How do you grip a helical surface where small hydrophobic patches lie among charged and polar side chains? A binder has to cover those patches while leaving each charge with either a partner or access to water. That is the problem facing our nanobody on a HEPN domain-containing protein from Hyphomicrobiales.

Here is the target: MIGYRMQEFLQKTAGGYLLEEGDIKEATFILHQAIEQAYSTFLLVTTNYSPSSHNLKFLRRLSEGQRSELAKAWPQDQQRYKAWFNIVNEAYVKARYSPHFDITEEALRWLLKQANALIDEIEKICAVQLKKMSEAR

And here is the starting nanobody: QVQLQESGGGLVQAGGSLRLSCAASGNIFSFLLIGWYRQAPGKEREFVAAIGISGTTVYADSVKGRFTISRDNAKNTVYLQMNSLKPEDTAVYYCASISKKYWGQGTQVTVSS

Structure prediction before any mutation:
Amino acid sequence: MIGYRMQEFLQKTAGGYLLEEGDIKEATFILHQAIEQAYSTFLLVTTNYSPSSHNLKFLRRLSEGQRSELAKAWPQDQQRYKAWFNIVNEAYVKARYSPHFDITEEALRWLLKQANALIDEIEKICAVQLKKMSEAR
Amino acid sequence: QVQLQESGGGLVQAGGSLRLSCAASGNIFSFLLIGWYRQAPGKEREFVAAIGISGTTVYADSVKGRFTISRDNAKNTVYLQMNSLKPEDTAVYYCASISKKYWGQGTQVTVSS
């Protein structure tokens, strides 16, 4: 599965066509993987280490500790936003195996928007770091 | 299972152009940042250019203005357009996933004077 293809798939759905529940759950699992890989990339590039963890809350805490501007991807001014982040954090374990895992299309669209913002910011930070590393050699 | 396959290398005269391709397979998240490194005989591998999944680019000073990196996410392929080639650009060019340290096997670029 490919993060670009998952984003394209979700964007086509937002064009007025609702997905079956199974498609939404798979999309949420894929989104968990995208966020995990973004934080892992950030940590590897900026600190040369990323823990082997699927816990997005843990990876987020480490990453925001390195660069506090990453916190902007996850507004916490509403309780539903905190709940939606917790849902995607659970998706690694629950999205494909738990009959009780449930997520609304609204939550998934919000999560996709925030994940894209996170990825954009991480890419910018990493590009600057790569340039610095190439000059120091 | 991430695999990177370079193509497009060859022999070209100074001032000429080549376009390298890097076909990636596997999980596209492993390619959030992907790019090109090169290694000339007897030298250490050096950074050339990188591009992010959202289009952010970065170039080494030695190639800026002459090389252009681009990415086709639908084809999971990254390209390096190399113009105004010089003999000092002669090297094996490697495609790499920056964050995951996956490397292709390399493609030879030789620029004759």
């Amino acid at each position: 599965m490919i993060g670009y293809r998952m984003q394209e798939f979700l964007q086509k759905t937002a064009g007025g066509y609702l997905l079956e529940e199974g498609d939404i759950k798979e999309a949420t699992f894929i989104l968990h993987q995208a966020i995990e890989q973004a934080y892992s990339t950030f940590l590897l590039v900026t600190t040369n280490y990323s823990p082997s963890s699927h816990n997005l809350k843990f990876l987020r805490r480490l990453s925001e500790g390195q660069r506090s501007e990453l916190a902007k991807a996850w507004p916490q001014d509403q309780q539903r936003y905190k709940a939606w982040f917790n849902i995607v954090n659970e998706a690694y374990v629950k999205a494909r195996y738990s009959p009780h895992f449930d997520i609304t299309e609204e939550a998934l669209r919000w999560l996709l928007k925030q994940a894209n913002a996170l990825i954009d910011e991480i890419e910018k930070i990493c590009a600057v770091q790569l340039k610095k590393m190439s000059e120091a050699r | 299972q991430v695999q990177l396959q370079e193509s497009g290398g060859g022999l070209v005269q100074a001032g000429g152009s080549l376009r390298l391709s890097c076909a990636a397979s596997g999980n596209i998240f492993s390619f959030l940042l992907i790019g090109w490194y090169r290694q000339a005989p007897g030298k250490e591998r050096e950074f050339v250019a990188a591009i992010g999944i959202s289009g952010t680019t970065v170039y080494a000073d030695s190639v800026k203005g002459r090389f252009t990196i681009s990415r086709d996410n639908a084809k999971n392929t990254v390209y390096l357009q190399m113009n105004s080639l010089k003999p000092e650009d002669t090297a094996v060019y490697y495609c790499a996933s920056i964050s995951k340290k996956y490397w292709g096997q390399g493609t030879q670029v030789t620029v004759s004077s």

Every structure and outcome you will meet is computed, and none is measured at the bench. Residues are numbered sequentially along each chain, without an antibody scheme, and all mutations are in the binder.

## Val58Tyr

We begin in CDR2 with Val58Tyr, where valine rests against the target's Ala127 and Lys131. The mutant's predicted affinity sinks far below that of the starting design. No reliable binding arrangement emerges, so we can only guess that tyrosine is too bulky to lie against this helix. Valine stays.

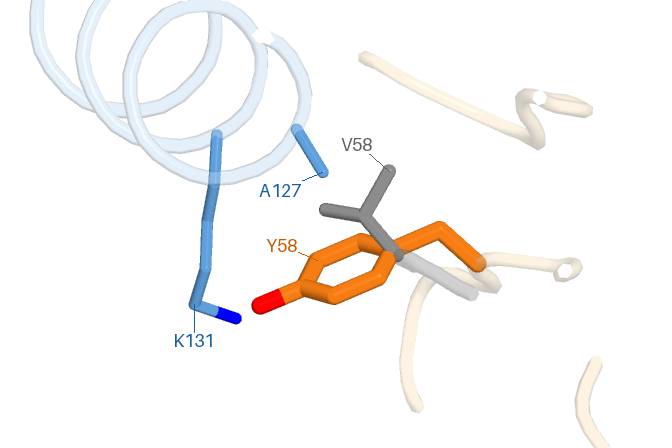
Val58Tyr beside target Ala127 and Lys131, with the old side chain gray, the new one orange and target residues blue. In every panel, a dashed line is a polar contact in that particular model; the text goes by what most predictions agree on, which may be fewer bonds.

## Ser30Arg and Ser54Arg

Next we pair Ser30Arg in CDR1 with Ser54Arg in CDR2. Ser30 has no lasting contact, while Ser54 hydrogen-bonds to the target's Asp120 and Glu123. In this mutant, interaction is expected to be strongly disfavoured. The nanobody cannot be placed with confidence, and we cannot assign the loss to either arginine. We keep both serines.

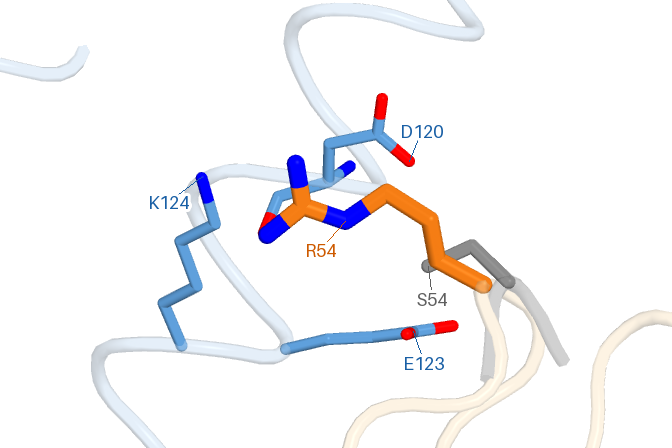
Ser54Arg, overlaid on the earlier pose, near target Asp120, Glu123 and Lys124.

## Leu32Phe

Leu32 in CDR1 nestles among the target's Ala38, Thr41, Ile119 and Glu123. Introduce Leu32Phe and you get a steep decline in predicted binding. There is no dependable pose to inspect, but a rigid ring may fit poorly where these helices meet. Leucine stays.

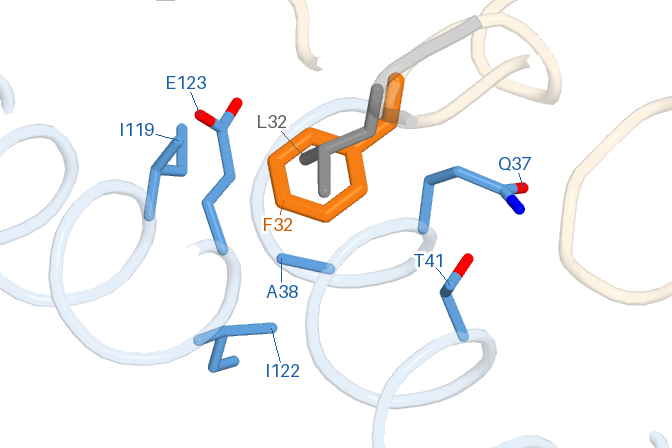
Leu32Phe among target Ala38, Thr41, Ile119 and Glu123.

## Ser30Arg and Leu32Ile

Now Leu32Ile reshapes that same packing side chain, while Ser30Arg replaces the unengaged serine. Of the two designs, the better predicted binder is the starting one, by far. The mutant has no well-defined placement, so contacts cannot tell us whether one mutation or the combination is responsible.

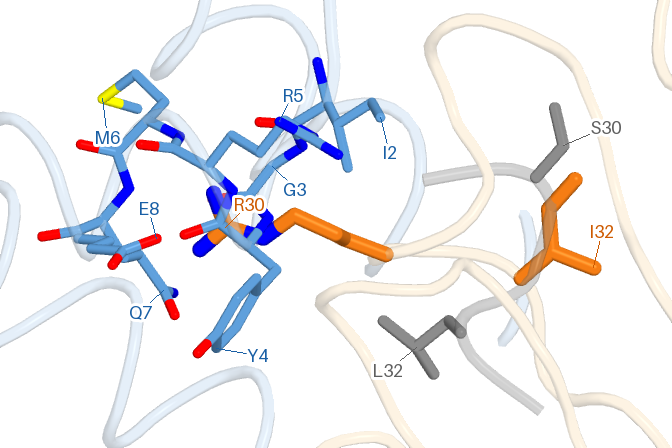
Leu32Ile and Ser30Arg, overlaid on the earlier pose, with target residues Ile2 through Glu8.

## Lys100Asp

Lys100Asp reverses the charge of a CDR3 residue that has no steady partner on the target. In the prediction, it appears to boost binding, and this becomes the best design so far.

Asp100 has no steady partner either. Elsewhere, binder Leu33 gains contact with target Thr41, and binder Lys101 with target Leu44, while binder Phe29 and Leu32 let go of target Gly3 and Glu123, respectively. The benefit may be indirect, through loop shape or overall charge.

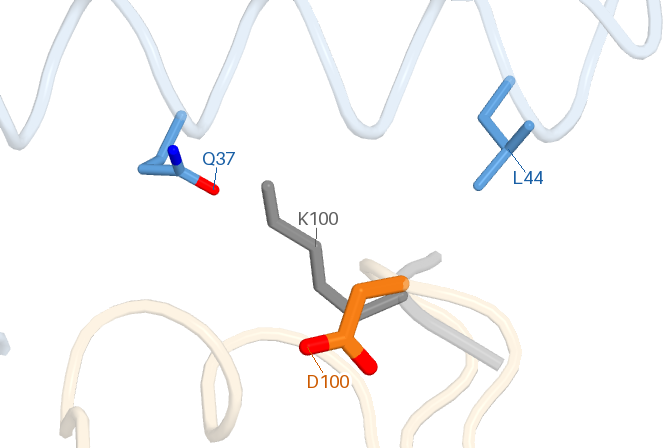
Lys100Asp with target Gln37 and Leu44.

## Leu32Phe and Leu33Trp

Carrying Asp100 forward, we try Leu32Phe with Leu33Trp in CDR1. Both leucines touch the target's Thr41, and Leu32 also meets its Ala38. The mutant's computed affinity falls far below the best design so far.

Yet Phe32 extends to target Ile119, Ile122 and Glu123, and Trp33 lies along target Glu123, Cys126, Ala127 and Leu130. Binder Tyr59 gains a backbone hydrogen bond to target Lys131, while binder Ser99 loses target Thr41. Perhaps the large rings shift the nanobody out of its preferred seat. We keep neither.

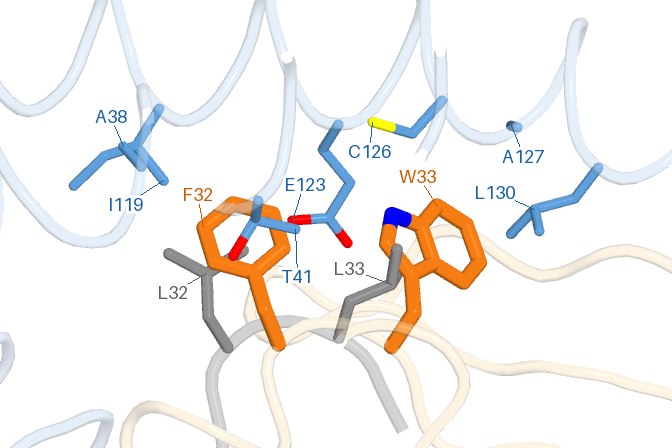
Leu32Phe and Leu33Trp with target Ala38, Thr41, Ile119, Cys126 and Leu130.

## Phe29Val

Phe29Val removes a CDR1 ring that lies against the target's Gln33, Ala34 and Gln37. With this mutation, the modelled interaction is disfavoured. Valine only grazes target Ile2, Gly3, Met6 and Gln37, and a new backbone hydrogen bond between binder Gly26 and target Met1 apparently cannot replace the lost packing. Phenylalanine stays.

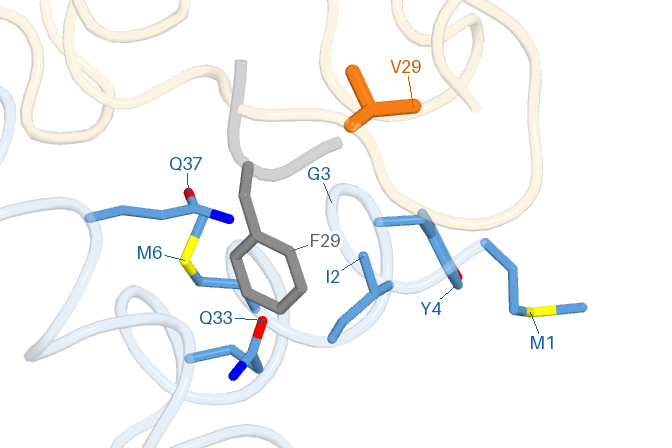
Phe29Val near target Met1, Ile2, Gly3, Met6, Gln33 and Gln37.

## Ile28Arg

Next door, Ile28 just brushes the target's Gly3. Introduce Ile28Arg and the predicted result is a large drop in binding. No trustworthy pose remains, and so light a contact hardly explains the loss. A long, charged side chain may be unwelcome near the target's amino terminus. We retain isoleucine.

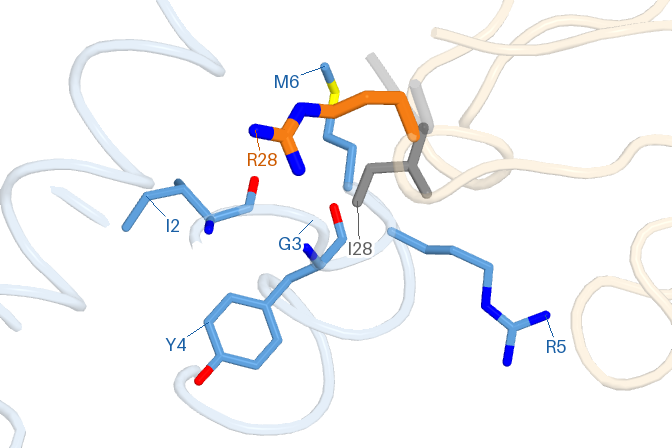
Ile28Arg, overlaid on the earlier pose, beside target residues Ile2 through Met6.

## Phe29Ser

Phe29Ser puts a small polar group where the ring covers target Gln33, Ala34 and Gln37. Between this mutant and the best design so far, the prediction prefers the latter. Serine merely skims target Gly3, and binder Ser54 loses its hydrogen bond to target Asp120. Like valine, serine seems too small for this patch.

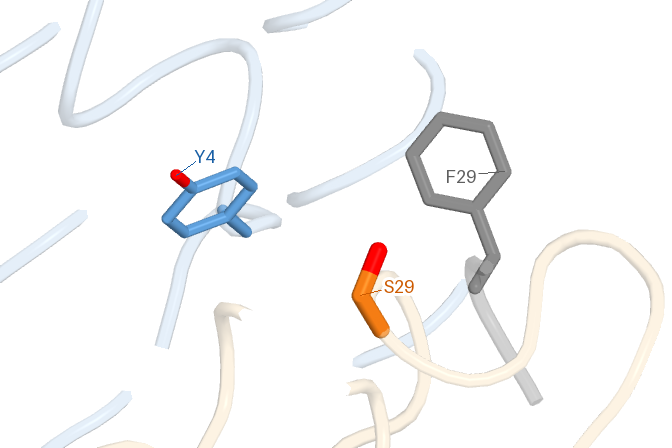
Phe29Ser near target Tyr4, with the old binder overlaid on the new pose.

## Ser54Arg and Gly55Leu

Back in CDR2, we combine Ser54Arg with Gly55Leu. Ser54 hydrogen-bonds to target Asp120 and, through its backbone, to target Glu123, which Gly55 lightly touches. By the calculation, this pair appears to strengthen binding, and we carry both forward with Asp100.

Arg54 keeps the backbone bond, forms a salt bridge with target Asp120, hydrogen-bonds to target Asn116 and lies against target Ile119. Leu55 still only brushes Glu123. New backbone hydrogen bonds also link binder Phe29 to target Gln37 and binder Thr56 to target Glu123. Arginine's reach and charge offer a tempting explanation, but it is never tested alone, and it fared poorly alongside Ser30Arg. The credit belongs to the pair, in this background.

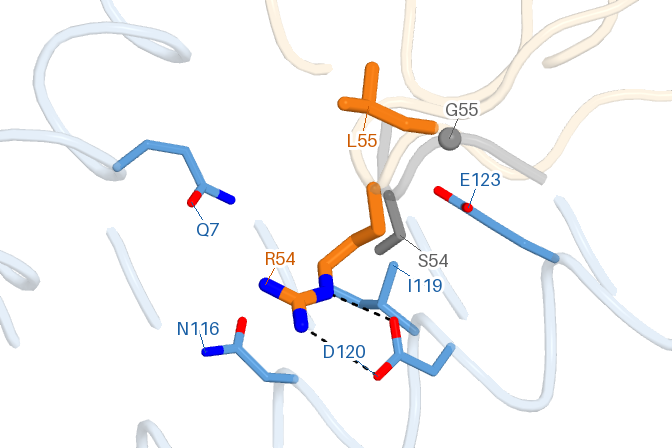
Ser54Arg and Gly55Leu with target Asn116, Ile119, Asp120 and Glu123.

## Phe29Val in the new background

We revisit Phe29Val, now that the ring contacts target Ile2, Met6, Ile30, Gln33, Ala34 and Gln37. The mutant's predicted affinity drops far below the best design so far. Valine reaches only Gln37 and loses the backbone hydrogen bond to it, although binder Ile53 picks up target Gln7. A more fully enclosed ring probably costs more to remove, and we keep it.

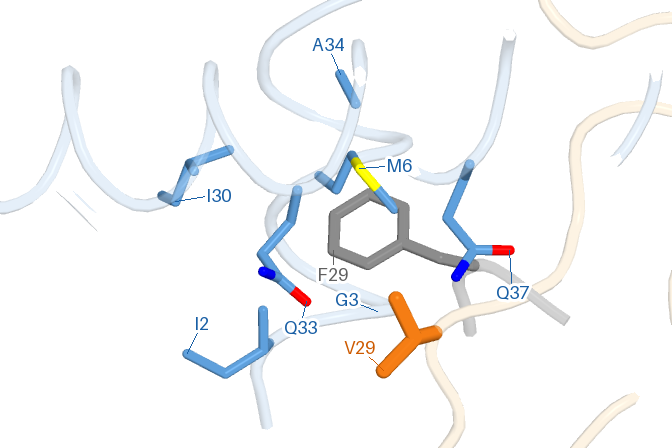
Phe29Val among target Ile2, Met6, Ile30, Gln33, Ala34 and Gln37.

## Leu32Ile

Leu32Ile, now alone, moves a branch on the side chain touching target Gln37, Ala38 and Thr41. Under this mutation, interaction is expected to be essentially unaffected. Isoleucine keeps those partners, though binder Phe29 loses its backbone bond to Gln37. Similar size and hydrophobicity seem sufficient here. With no clear gain, leucine stays.

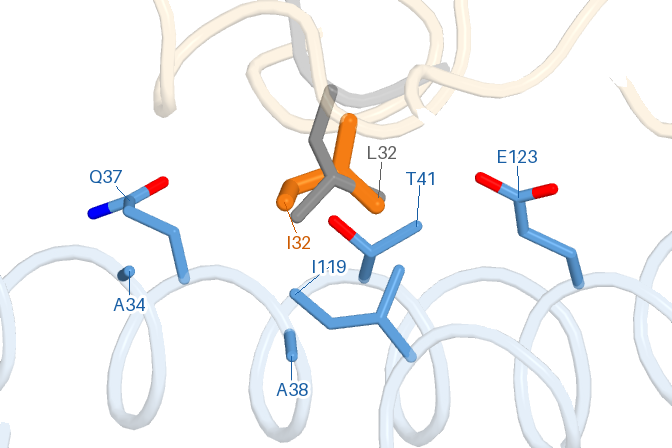
Leu32Ile beside target Gln37, Ala38 and Thr41.

## Leu32His

Take the same leucine, still against target Gln37, Ala38 and Thr41. Introduce Leu32His and you get a sharp decline in modelled binding. Histidine touches target Gln37 and Ile119 but leaves Ala38 and Thr41. Binder Phe29 also loses its packing against Gln37, binder Phe47 its contact with target Leu130, and binder Arg54 its hydrogen bond to target Asn116. Together with phenylalanine, this suggests that flat rings suit the position poorly. We discard histidine.

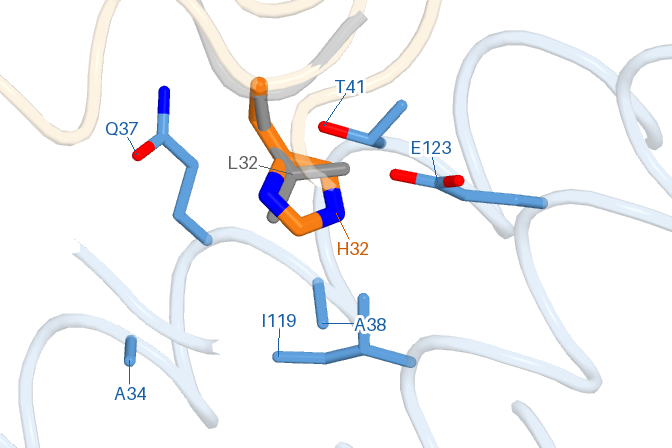
Leu32His with target Gln37, Ala38, Thr41 and Ile119.

## Ser30Arg

Ser30Arg by itself replaces a serine that now grazes target Gln37. Of the mutant and the best design so far, neither is clearly the better predicted binder, so serine stays. Arginine also just grazes Gln37, and binder Phe29 loses its backbone bond there. Ser30Arg and Leu32Ile are thus each tolerated here, so their earlier joint loss may reflect either the combination or the different background.

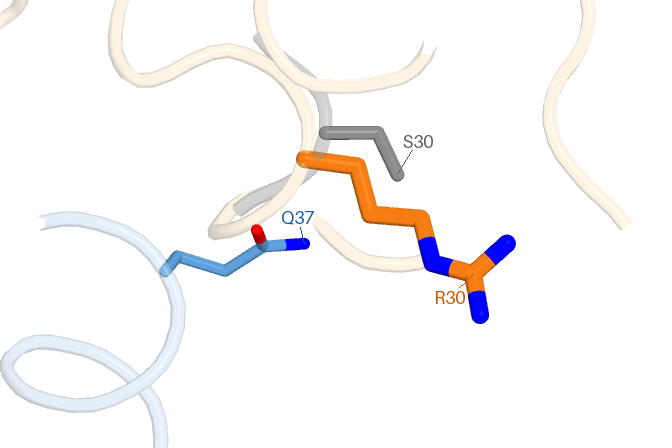
Ser30Arg beside target Gln37.

## Ile98Trp

Ile98Trp enlarges a CDR3 residue that leans on target Leu130. In the prediction, it appears to be neutral. Tryptophan keeps Leu130 and adds target Val45, while binder Phe29 loses its backbone bond to target Gln37. The gain and loss may offset each other, and isoleucine stays.

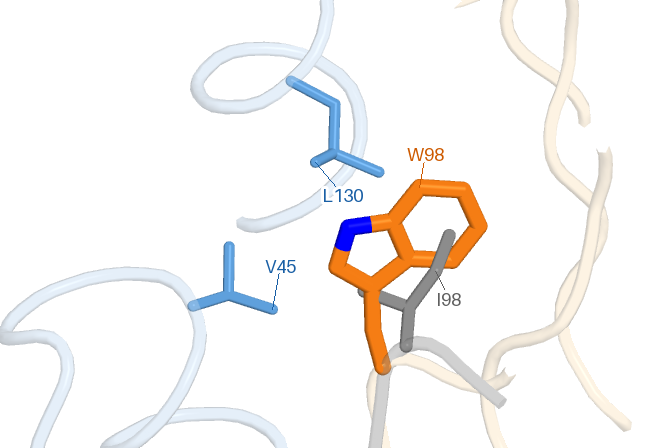
Ile98Trp with target Val45 and Leu130.

## The design and its target

The best design overall carries Ser54Arg, Gly55Leu and Lys100Asp. It has a confidently modelled interface and is predicted to bind far better than the start.

Here is its sequence: QVQLQESGGGLVQAGGSLRLSCAASGNIFSFLLIGWYRQAPGKEREFVAAIGIRLTTVYADSVKGRFTISRDNAKNTVYLQMNSLKPEDTAVYYCASISDKYWGQGTQVTVSS

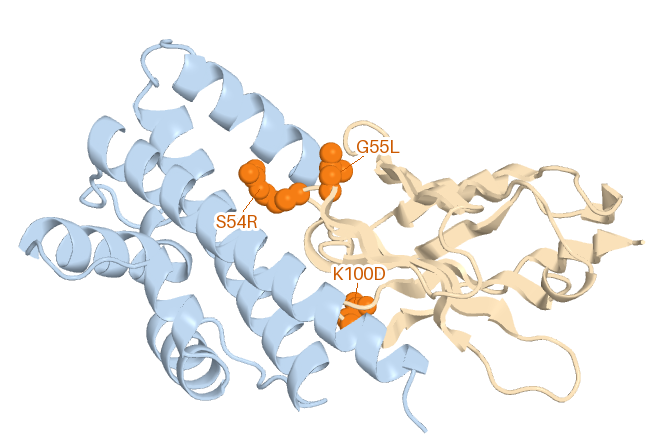
The whole final complex, with the target pale blue, the binder pale orange, and Arg54, Leu55 and Asp100 as orange spheres.

So what does this target want? In CDR1, the predictions favour a large hydrophobic ring at position 29, reaching target Met6, Ile30 and Ala34, and a branched aliphatic residue at 32, against target Ala38 and Thr41. In CDR2, they favour Arg54 together with Leu55, with the arginine meeting target Asp120 and the loop's backbone bonding to target Glu123. In CDR3, they prefer aspartate to lysine at 100, even without direct contact.

They argue against shrinking the binder's Phe29, and against a ring at 32, arginine at 28 or tyrosine at 58. Added bulk can add contacts without improving predicted binding, so match each side chain to the space and charge around it.